# Side-chain swaps in a minibinder against a bacterial immunity protein

The starting design is a 63-residue helical minibinder that sits with its first and third helices against a contact-dependent growth inhibition system immunity protein from Actinomycetes. All structures and outcomes here are computational predictions, not experimental measurements.

Target sequence: MDDNVDGDLGLTLEAIEKRPWGDAPSDASYLVRTVHRLRRKPIGQLGVEDLRILLGQDVGTEAVLPRALTVLEREPLAEGDYYPGDLLAAVLSLPVAYWQKYPAYADRIERILTTVESMDPETGEDPDDATQSKIQAYRERRSRQ

Starting binder sequence: SERKRRIMDKINKVSEVLKEEVEEMSKEEFKKFVEETFADEEDDELFYTSKDYLYLFRLSKAQ

A model of the two together, with the target as the first chain:
Amino acid sequence: MDDNVDGDLGLTLEAIEKRPWGDAPSDASYLVRTVHRLRRKPIGQLGVEDLRILLGQDVGTEAVLPRALTVLEREPLAEGDYYPGDLLAAVLSLPVAYWQKYPAYADRIERILTTVESMDPETGEDPDDATQSKIQAYRERRSRQ
Amino acid sequence: SERKRRIMDKINKVSEVLKEEVEEMSKEEFKKFVEETFADEEDDELFYTSKDYLYLFRLSKAQ
């Protein structure tokens, strides 16, 4: 049913943004090479770690964030390479002004957080302490708004 | 692990400064901040250098 929500899942960030970066420099670090590669990967094929890297570097955030939210709505504690919920932690670490600019995305985050808080720790996944800290910080910042 | 958590904490700290404060810092100030943040790490943690952050920041913000 969601095939038409983003009809461009076969497109890359490079195509969506209409801005080719070219190849990574020959002496590029792992991070730089990885981001160049991820910009040329179909957005529907970006895995959890791919999404975490892009959001952490603020690359393609306007296209990547809705994709990350879709992943988190199905799997709130999705884990890239670091710990359970590290994708969620990256999303929650976006600047507070971003949530003021995009209140619909903030609403989706609130539902995701409600799901995490309703999880039975005896039968569900347990978020890492780092993820819990980001949730608490996000909640505190939102309560001041 | 403790090493992964420490590296991720430093990455997050730099990313927060980049996203919220770099407009208030000169490029030289940001480079010094990143170099100091990772100064006590082994060379293989240099995946997260000021050069990388500034390179990606410039490309992502070129409009």

Binder helix 1 runs from the target's Tyr82 and Asp128 to its Asp58. Helix 3 lays Tyr55, Leu56 and Leu59 on a largely nonpolar patch that includes the target's Trp21, Leu31, Val32 and Val35. Each mutant is made from, and compared with, the baseline, meaning the best design up to that point.

## The two contact helices

The first mutant has arginine in place of both Lys4 and Lys61, aspartate in place of Lys19 and methionine in place of Glu20. Lys4 hydrogen-bonds to the backbone of target Asp81 and rests on Tyr82, Lys19 and Lys61 both meet target Asp58, and Glu20 has no stable partner. The mutant ranks worse and has no reliable pose. Aspartate may be repelled by Asp58, although the swaps cannot be judged separately.

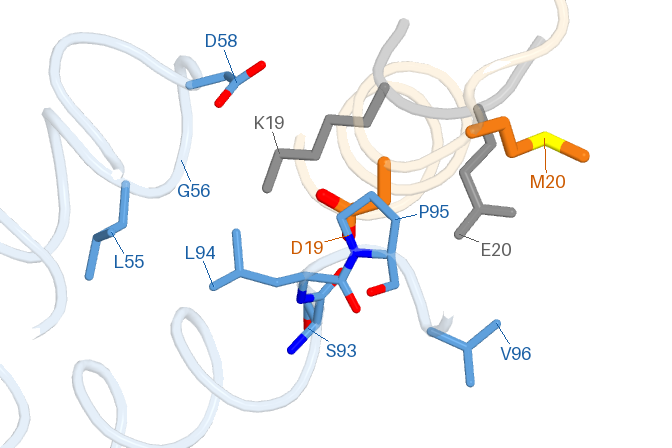
Aspartate at 19 and methionine at 20, overlaid on the baseline pose near target Asp58 and Pro95, with old side chains gray, new ones orange and target residues blue. In every panel, a dashed line is a polar contact in that particular model; the text counts only contacts that most of the models share.

In helix 3, lysine goes in place of Leu59, which packs against target Trp21 and makes a backbone hydrogen bond to target Arg19. The swap is predicted to destabilize the complex, leaving the binder's position uncertain. A flexible, charged side chain probably covers the indole ring less well than leucine.

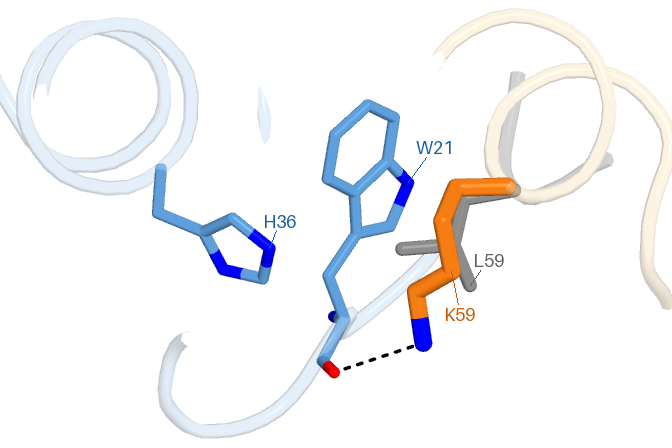
Lysine in place of Leu59, with target Trp21 and His36.

Next come isoleucine in place of Lys4, glutamate in place of Arg5, valine in place of Met8 and leucine in place of Phe47. Lys4 and Met8 lie on target Tyr82, Arg5 forms a salt bridge with target Asp128, and Phe47 makes no lasting contact. Predicted affinity is lower, and no convincing pose emerges. The charge reversal beside Asp128 and the shorter reach toward Tyr82 are both plausible causes.

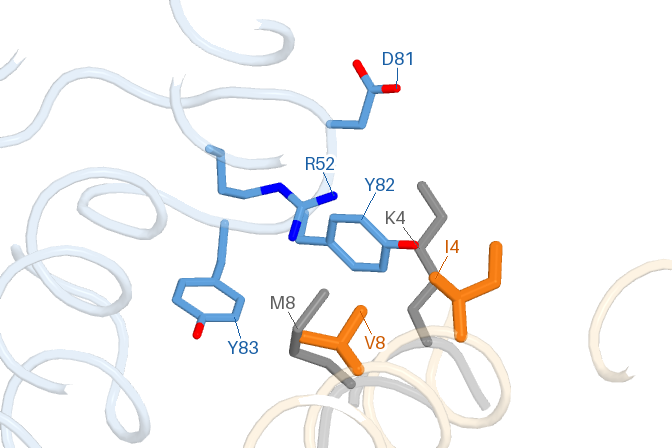
Valine at 8 and isoleucine at 4, overlaid on the baseline pose beside target Asp81, Tyr82 and Tyr83.

At the C-terminus, tryptophan is put in place of Gln63, which only grazes target Arg19. The modelled interface improves, and this mutant becomes the baseline. The tryptophan finds no steady partner, so its own contacts do not explain the gain. Elsewhere, binder Ser15, Leu18 and Lys19 gain packing on target Gly56, Gln57 and Leu94, respectively. Binder Lys51 loses a salt bridge to target Asp27, and Ala62 loses a backbone hydrogen bond to target Arg19.

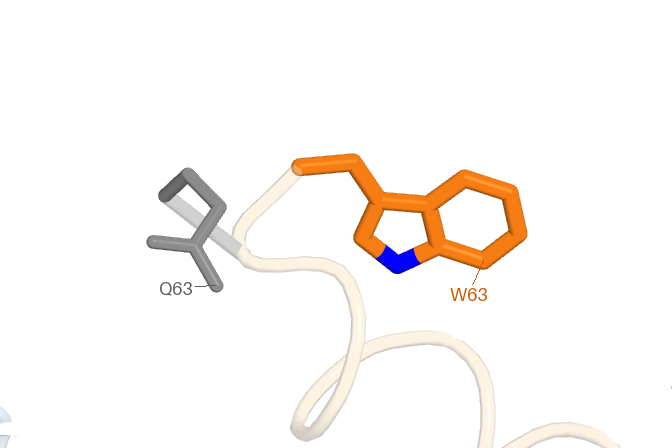
Tryptophan in place of Gln63, with the old binder overlaid on the new pose and no target residue near enough to draw.

Phenylalanine in place of Tyr55 removes the hydroxyl from a helix 3 ring that packs on target Pro25, Val32 and His36 and hydrogen-bonds to the histidine. This is predicted to be very harmful, and the binder cannot be placed reliably. Since the ring is preserved, the hydrogen bond to His36 is probably important.

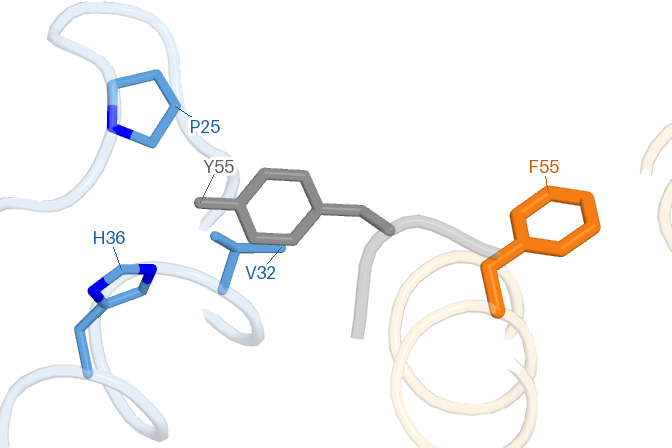
Phenylalanine in place of Tyr55, overlaid on the baseline pose with target Pro25, Val32 and His36.

Another mutant carries lysine in place of Arg5, Ile11 and Glu20, and tyrosine in place of Leu56. The first three touch target Asp128, Tyr82 and Pro95, respectively, while Leu56 nestles among target Trp21, Leu31, Val32, Val35 and Gln57. It ranks far worse, with no dependable pose. Tyrosine may crowd the leucine's site, and a charge at 11 may suit Tyr82 poorly, but neither is tested alone.

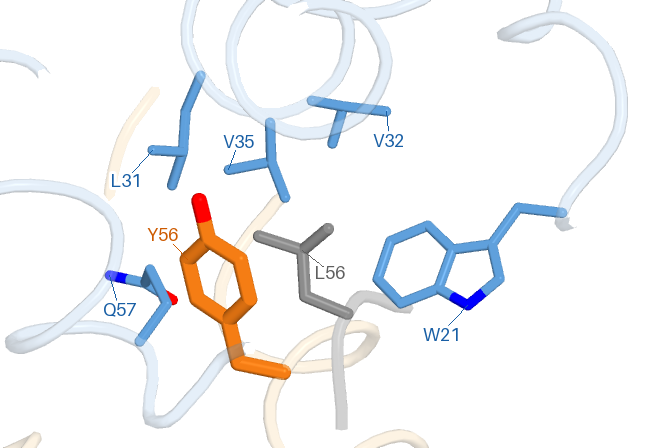
Tyrosine in place of Leu56, overlaid on the baseline pose among target Trp21, Leu31, Val32, Val35 and Gln57.

## Helix 1, the following loop and helix 3

Serine in place of Glu16 shortens a helix 1 side chain that rests against target Ser93 and removes its charge. Predicted affinity is much lower, and the docking becomes uncertain. The modest contact with Ser93 does not readily explain so large an effect.

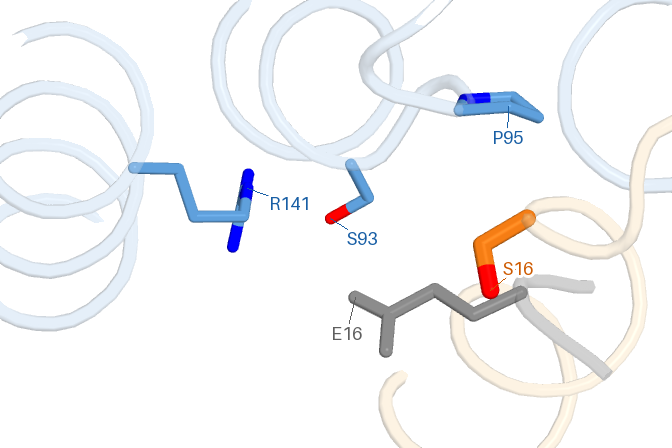
Serine in place of Glu16, with target Ser93, Pro95 and Arg141.

One position earlier, alanine goes in place of Ser15, which sits against target Gly56 and hydrogen-bonds to its backbone. The modelled interface deteriorates sharply, and no pose is well supported. Losing the hydroxyl may matter in this particular sequence, though that does not establish a general need for it.

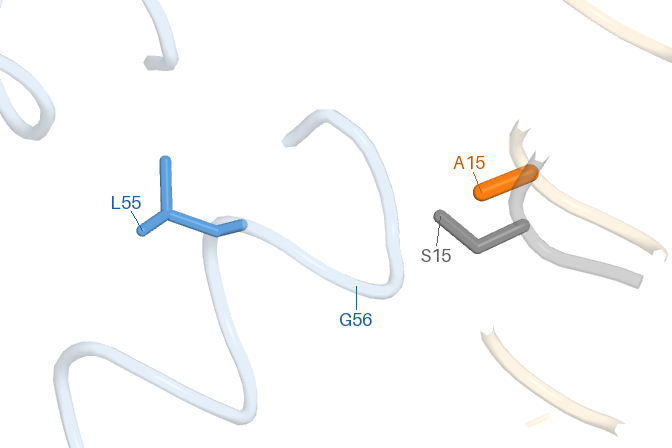
Alanine in place of Ser15, overlaid on the baseline pose beside target Leu55 and Gly56.

A helix 3 mutant combines isoleucine in place of Leu56, which fills the site beside target Trp21 and Val35, with arginine in place of Lys61, the salt-bridge partner of target Asp58. The pair is predicted to destabilize the complex greatly, and the binder's placement is unresolved. Isoleucine branches closer to the backbone than leucine and may fit less well, but the arginine could also contribute.

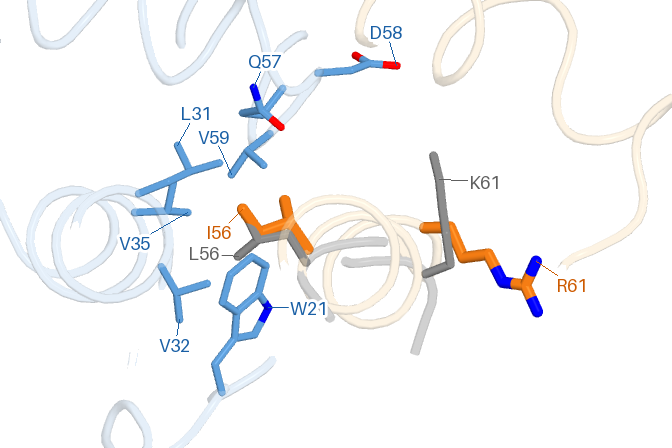
Isoleucine at 56 and arginine at 61, with target Trp21, Leu31, Val35, Gln57 and Asp58.

Arginine in place of Lys4 and Lys61 is then joined by glutamine in place of Glu16 and Ala62. The lysines engage the target's Asp81 and Tyr82 and its Asp58, respectively; Glu16 touches target Ser93, and Ala62 brushes target Arg19. The mutant ranks worse. Binder Arg4 keeps the backbone hydrogen bond and Arg61 the salt bridge, while Gln62 packs on target Arg19. However, Arg4 no longer rests on Tyr82, and Gln16 leaves Ser93 and merely skims target Lys134. These packing losses may outweigh the new contact.

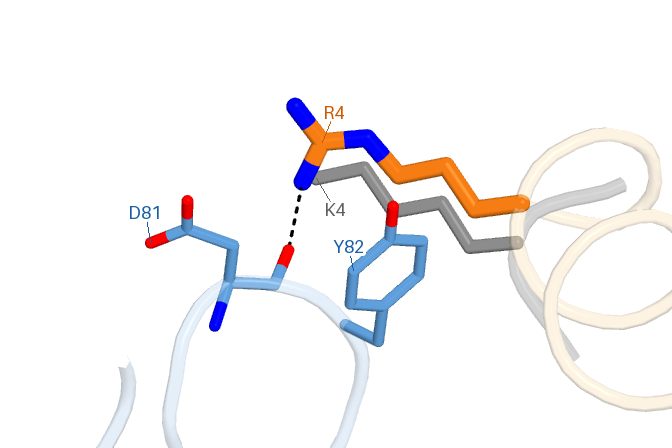
Arginine in place of Lys4, with target Asp81 and Tyr82.

In the loop after helix 1, proline goes in place of Val22, which has no persistent contact with the target. The swap is predicted to be very harmful and yields no trustworthy pose. Proline restricts the backbone and lacks an amide hydrogen, so it may disturb the binder's own shape.

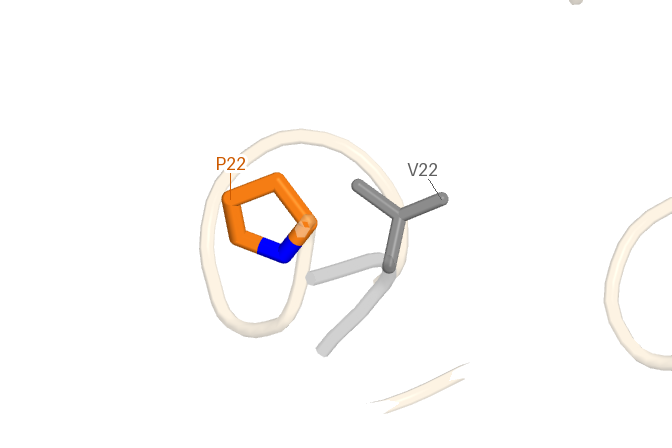
Proline in place of Val22, with no target residue close enough to draw.

Alanine in place of Ser15 and serine in place of Glu16 are now made together, altering the side chains that meet target Gly56 and Ser93. The combination is predicted to stabilize the complex and becomes the baseline, although each swap alone ranks far worse. Ala15 packs on Gly56 without the hydrogen bond, and Ser16 only brushes target Ser93 and Pro95. Binder Asn12, Leu18 and Lys19 gain packing on target Ser93, Asp58 and Thr61, respectively. The smaller pair may let helix 1 settle differently, but the contacts do not show why both swaps are needed.

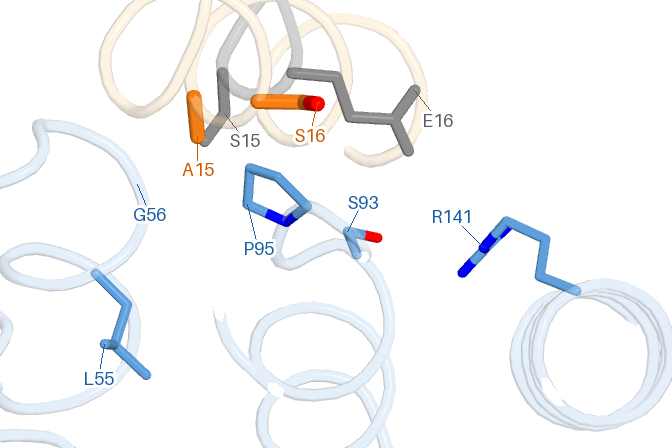
Alanine at 15 and serine at 16, with target Leu55, Gly56, Ser93 and Pro95.

## Helix 1 around target Asp58, and other binder positions

The next mutant has isoleucine in place of Leu18, which lies on target Gln57 and Asp58, and phenylalanine in place of Tyr48, a loop residue on target Leu31. It ranks far worse, and the model cannot settle on a pose. Either the altered branching or the missing hydroxyl could be responsible.

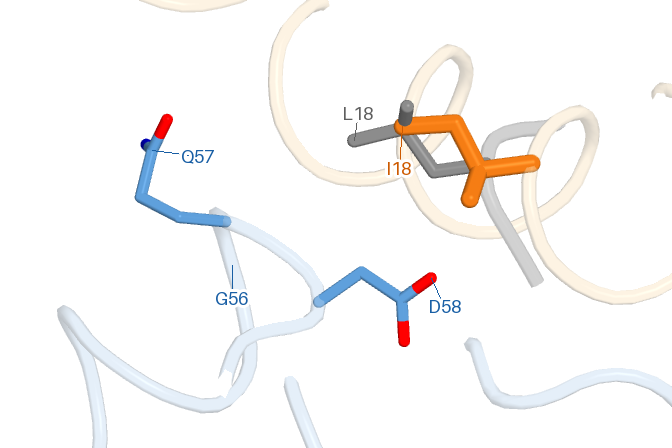
Isoleucine in place of Leu18, with target Gly56, Gln57 and Asp58.

Proline in place of Val22 is tested on this baseline too, where the valine still has no stable target partner. Predicted affinity is much lower. The proline makes no lasting contact either, but the pose shifts: binder Lys4 loses its hold on target Asp81 and Tyr82, and Arg5 comes off target Tyr83. A backbone constraint after helix 1 thus seems to affect its opposite end.

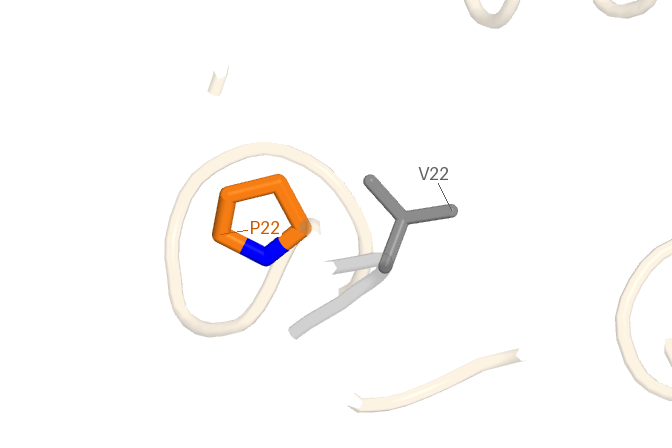
Proline in place of Val22, with the old binder overlaid on the new pose and no target residue within drawing range.

Tyrosine in place of Leu18, the residue against target Gln57 and Asp58, is paired with serine in place of Arg58, a helix 3 residue in marginal contact with target Arg19. The modelled interface deteriorates severely, leaving no credible pose. Both mutants that replace Leu18 fare badly, which suggests a shape preference, although each carries a second swap.

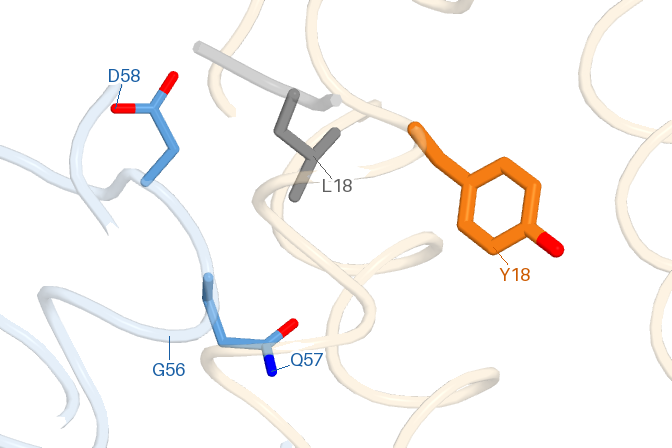
Tyrosine in place of Leu18, overlaid on the baseline pose with target Gly56, Gln57 and Asp58.

A single swap puts tyrosine in place of Lys19, which hydrogen-bonds to the backbone of target Leu55 and packs on Asp58, Thr61, Leu94 and Pro95. It is predicted to destabilize the complex strongly, and the binding mode is unclear. A rigid, neutral ring probably cannot follow the lysine's path or complement the charge of Asp58.

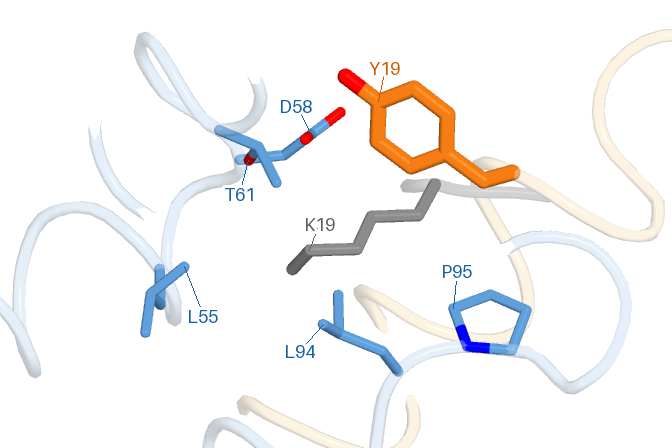
Tyrosine in place of Lys19, overlaid on the baseline pose among target Leu55, Asp58, Thr61, Leu94 and Pro95.

A broader mutant has threonine in place of Arg5, aspartate in place of Lys19, and tryptophan in place of both Ser16 and Leu56. Arg5 touches target Tyr83, Asp128 and Ala130, Ser16 skims target Ser93 and Pro95, Lys19 lies by target Asp58, and Leu56 occupies the site beside target Trp21. The mutant ranks far worse and cannot be positioned with confidence. Lost charge complementarity and added bulk could each account for this.

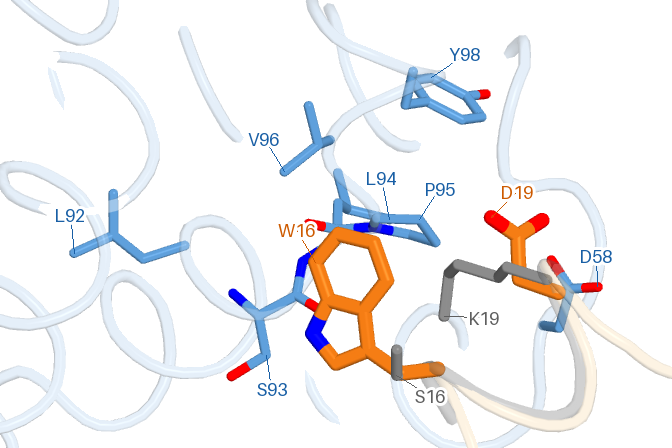
Aspartate at 19 and tryptophan at 16, overlaid on the baseline pose near target Asp58, Ser93, Leu94 and Pro95.

Arginine in place of Lys19 is combined with glutamate in place of Lys27 and Lys51, and glutamine in place of Trp63. Of these, only Lys19 steadily touches the target, between the Leu55 backbone, Asp58, Thr61, Leu94 and Pro95. Predicted affinity is higher, and the mutant becomes the baseline. Binder Arg19 keeps the backbone hydrogen bond and adds a salt bridge to Asp58 and a hydrogen bond to Thr61. The glutamates have no steady partners, and Gln63 grazes the target's Arg19. Binder Arg5 loses packing on target Asp128 but retains the salt bridge. The guanidinium at 19, able to serve several acceptors at once, is a plausible source of the gain, though it is not tested alone.

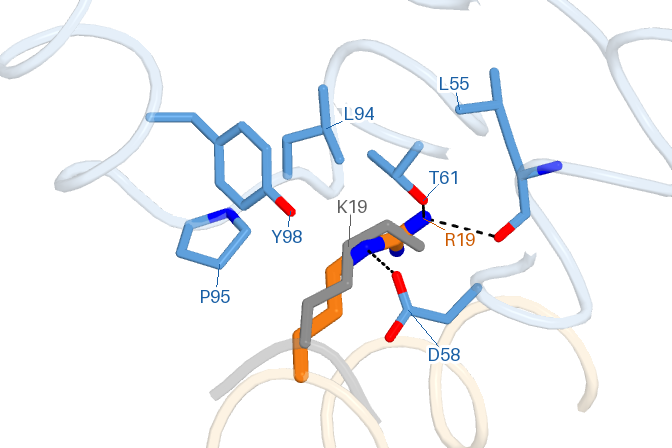
Arginine in place of Lys19, with target Leu55, Asp58, Thr61, Leu94 and Pro95.

## The interface as a whole

This last baseline is the best design overall. It ranks far better than the start and has a confidently predicted interface. It carries Ala15, Ser16, Arg19, Glu27 and Glu51, with position 63 back to glutamine.

Final binder sequence: SERKRRIMDKINKVASVLREEVEEMSEEEFKKFVEETFADEEDDELFYTSEDYLYLFRLSKAQ

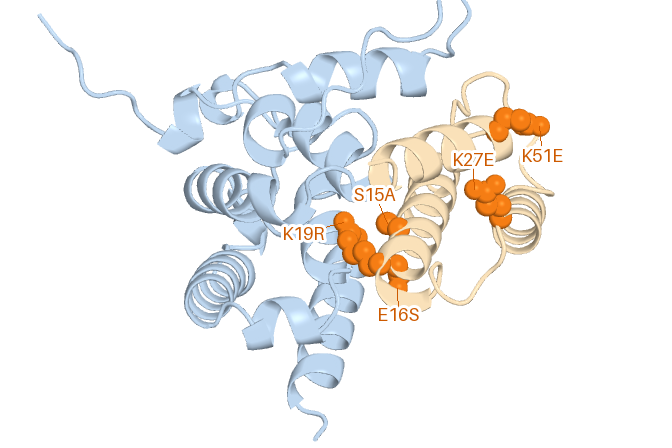
The final complex, with the target pale blue, the binder pale orange and side chains that differ from the start as orange spheres.

On binder helix 3, the predictions favor tyrosine at 55, with a hydroxyl for target His36, and leucine at 59 against target Trp21. Leucine at 56 also appears well suited to the nonpolar patch, though its replacements all come with other swaps. Binder Tyr48, Asp52 and Tyr53 add modelled hydrogen bonds to target Arg52, Ser29 and Gln57, respectively.

On helix 1, the predictions favor a long, positive side chain at 19 beside target Asp58, leucine at 18, and alanine and serine as a pair at 15 and 16. Toward the N-terminus, binder Lys4, Ile7 and Met8 cover target Tyr82, while Arg5 and Asp9 pair with target Asp128 and Lys134.

The predictions argue against proline at binder position 22, phenylalanine at 55, lysine at 59 and tyrosine at 19. Less directly, they also discourage acidic residues at 5 or 19, aromatic bulk at 18 or 56, and isoleucine in place of either of those leucines.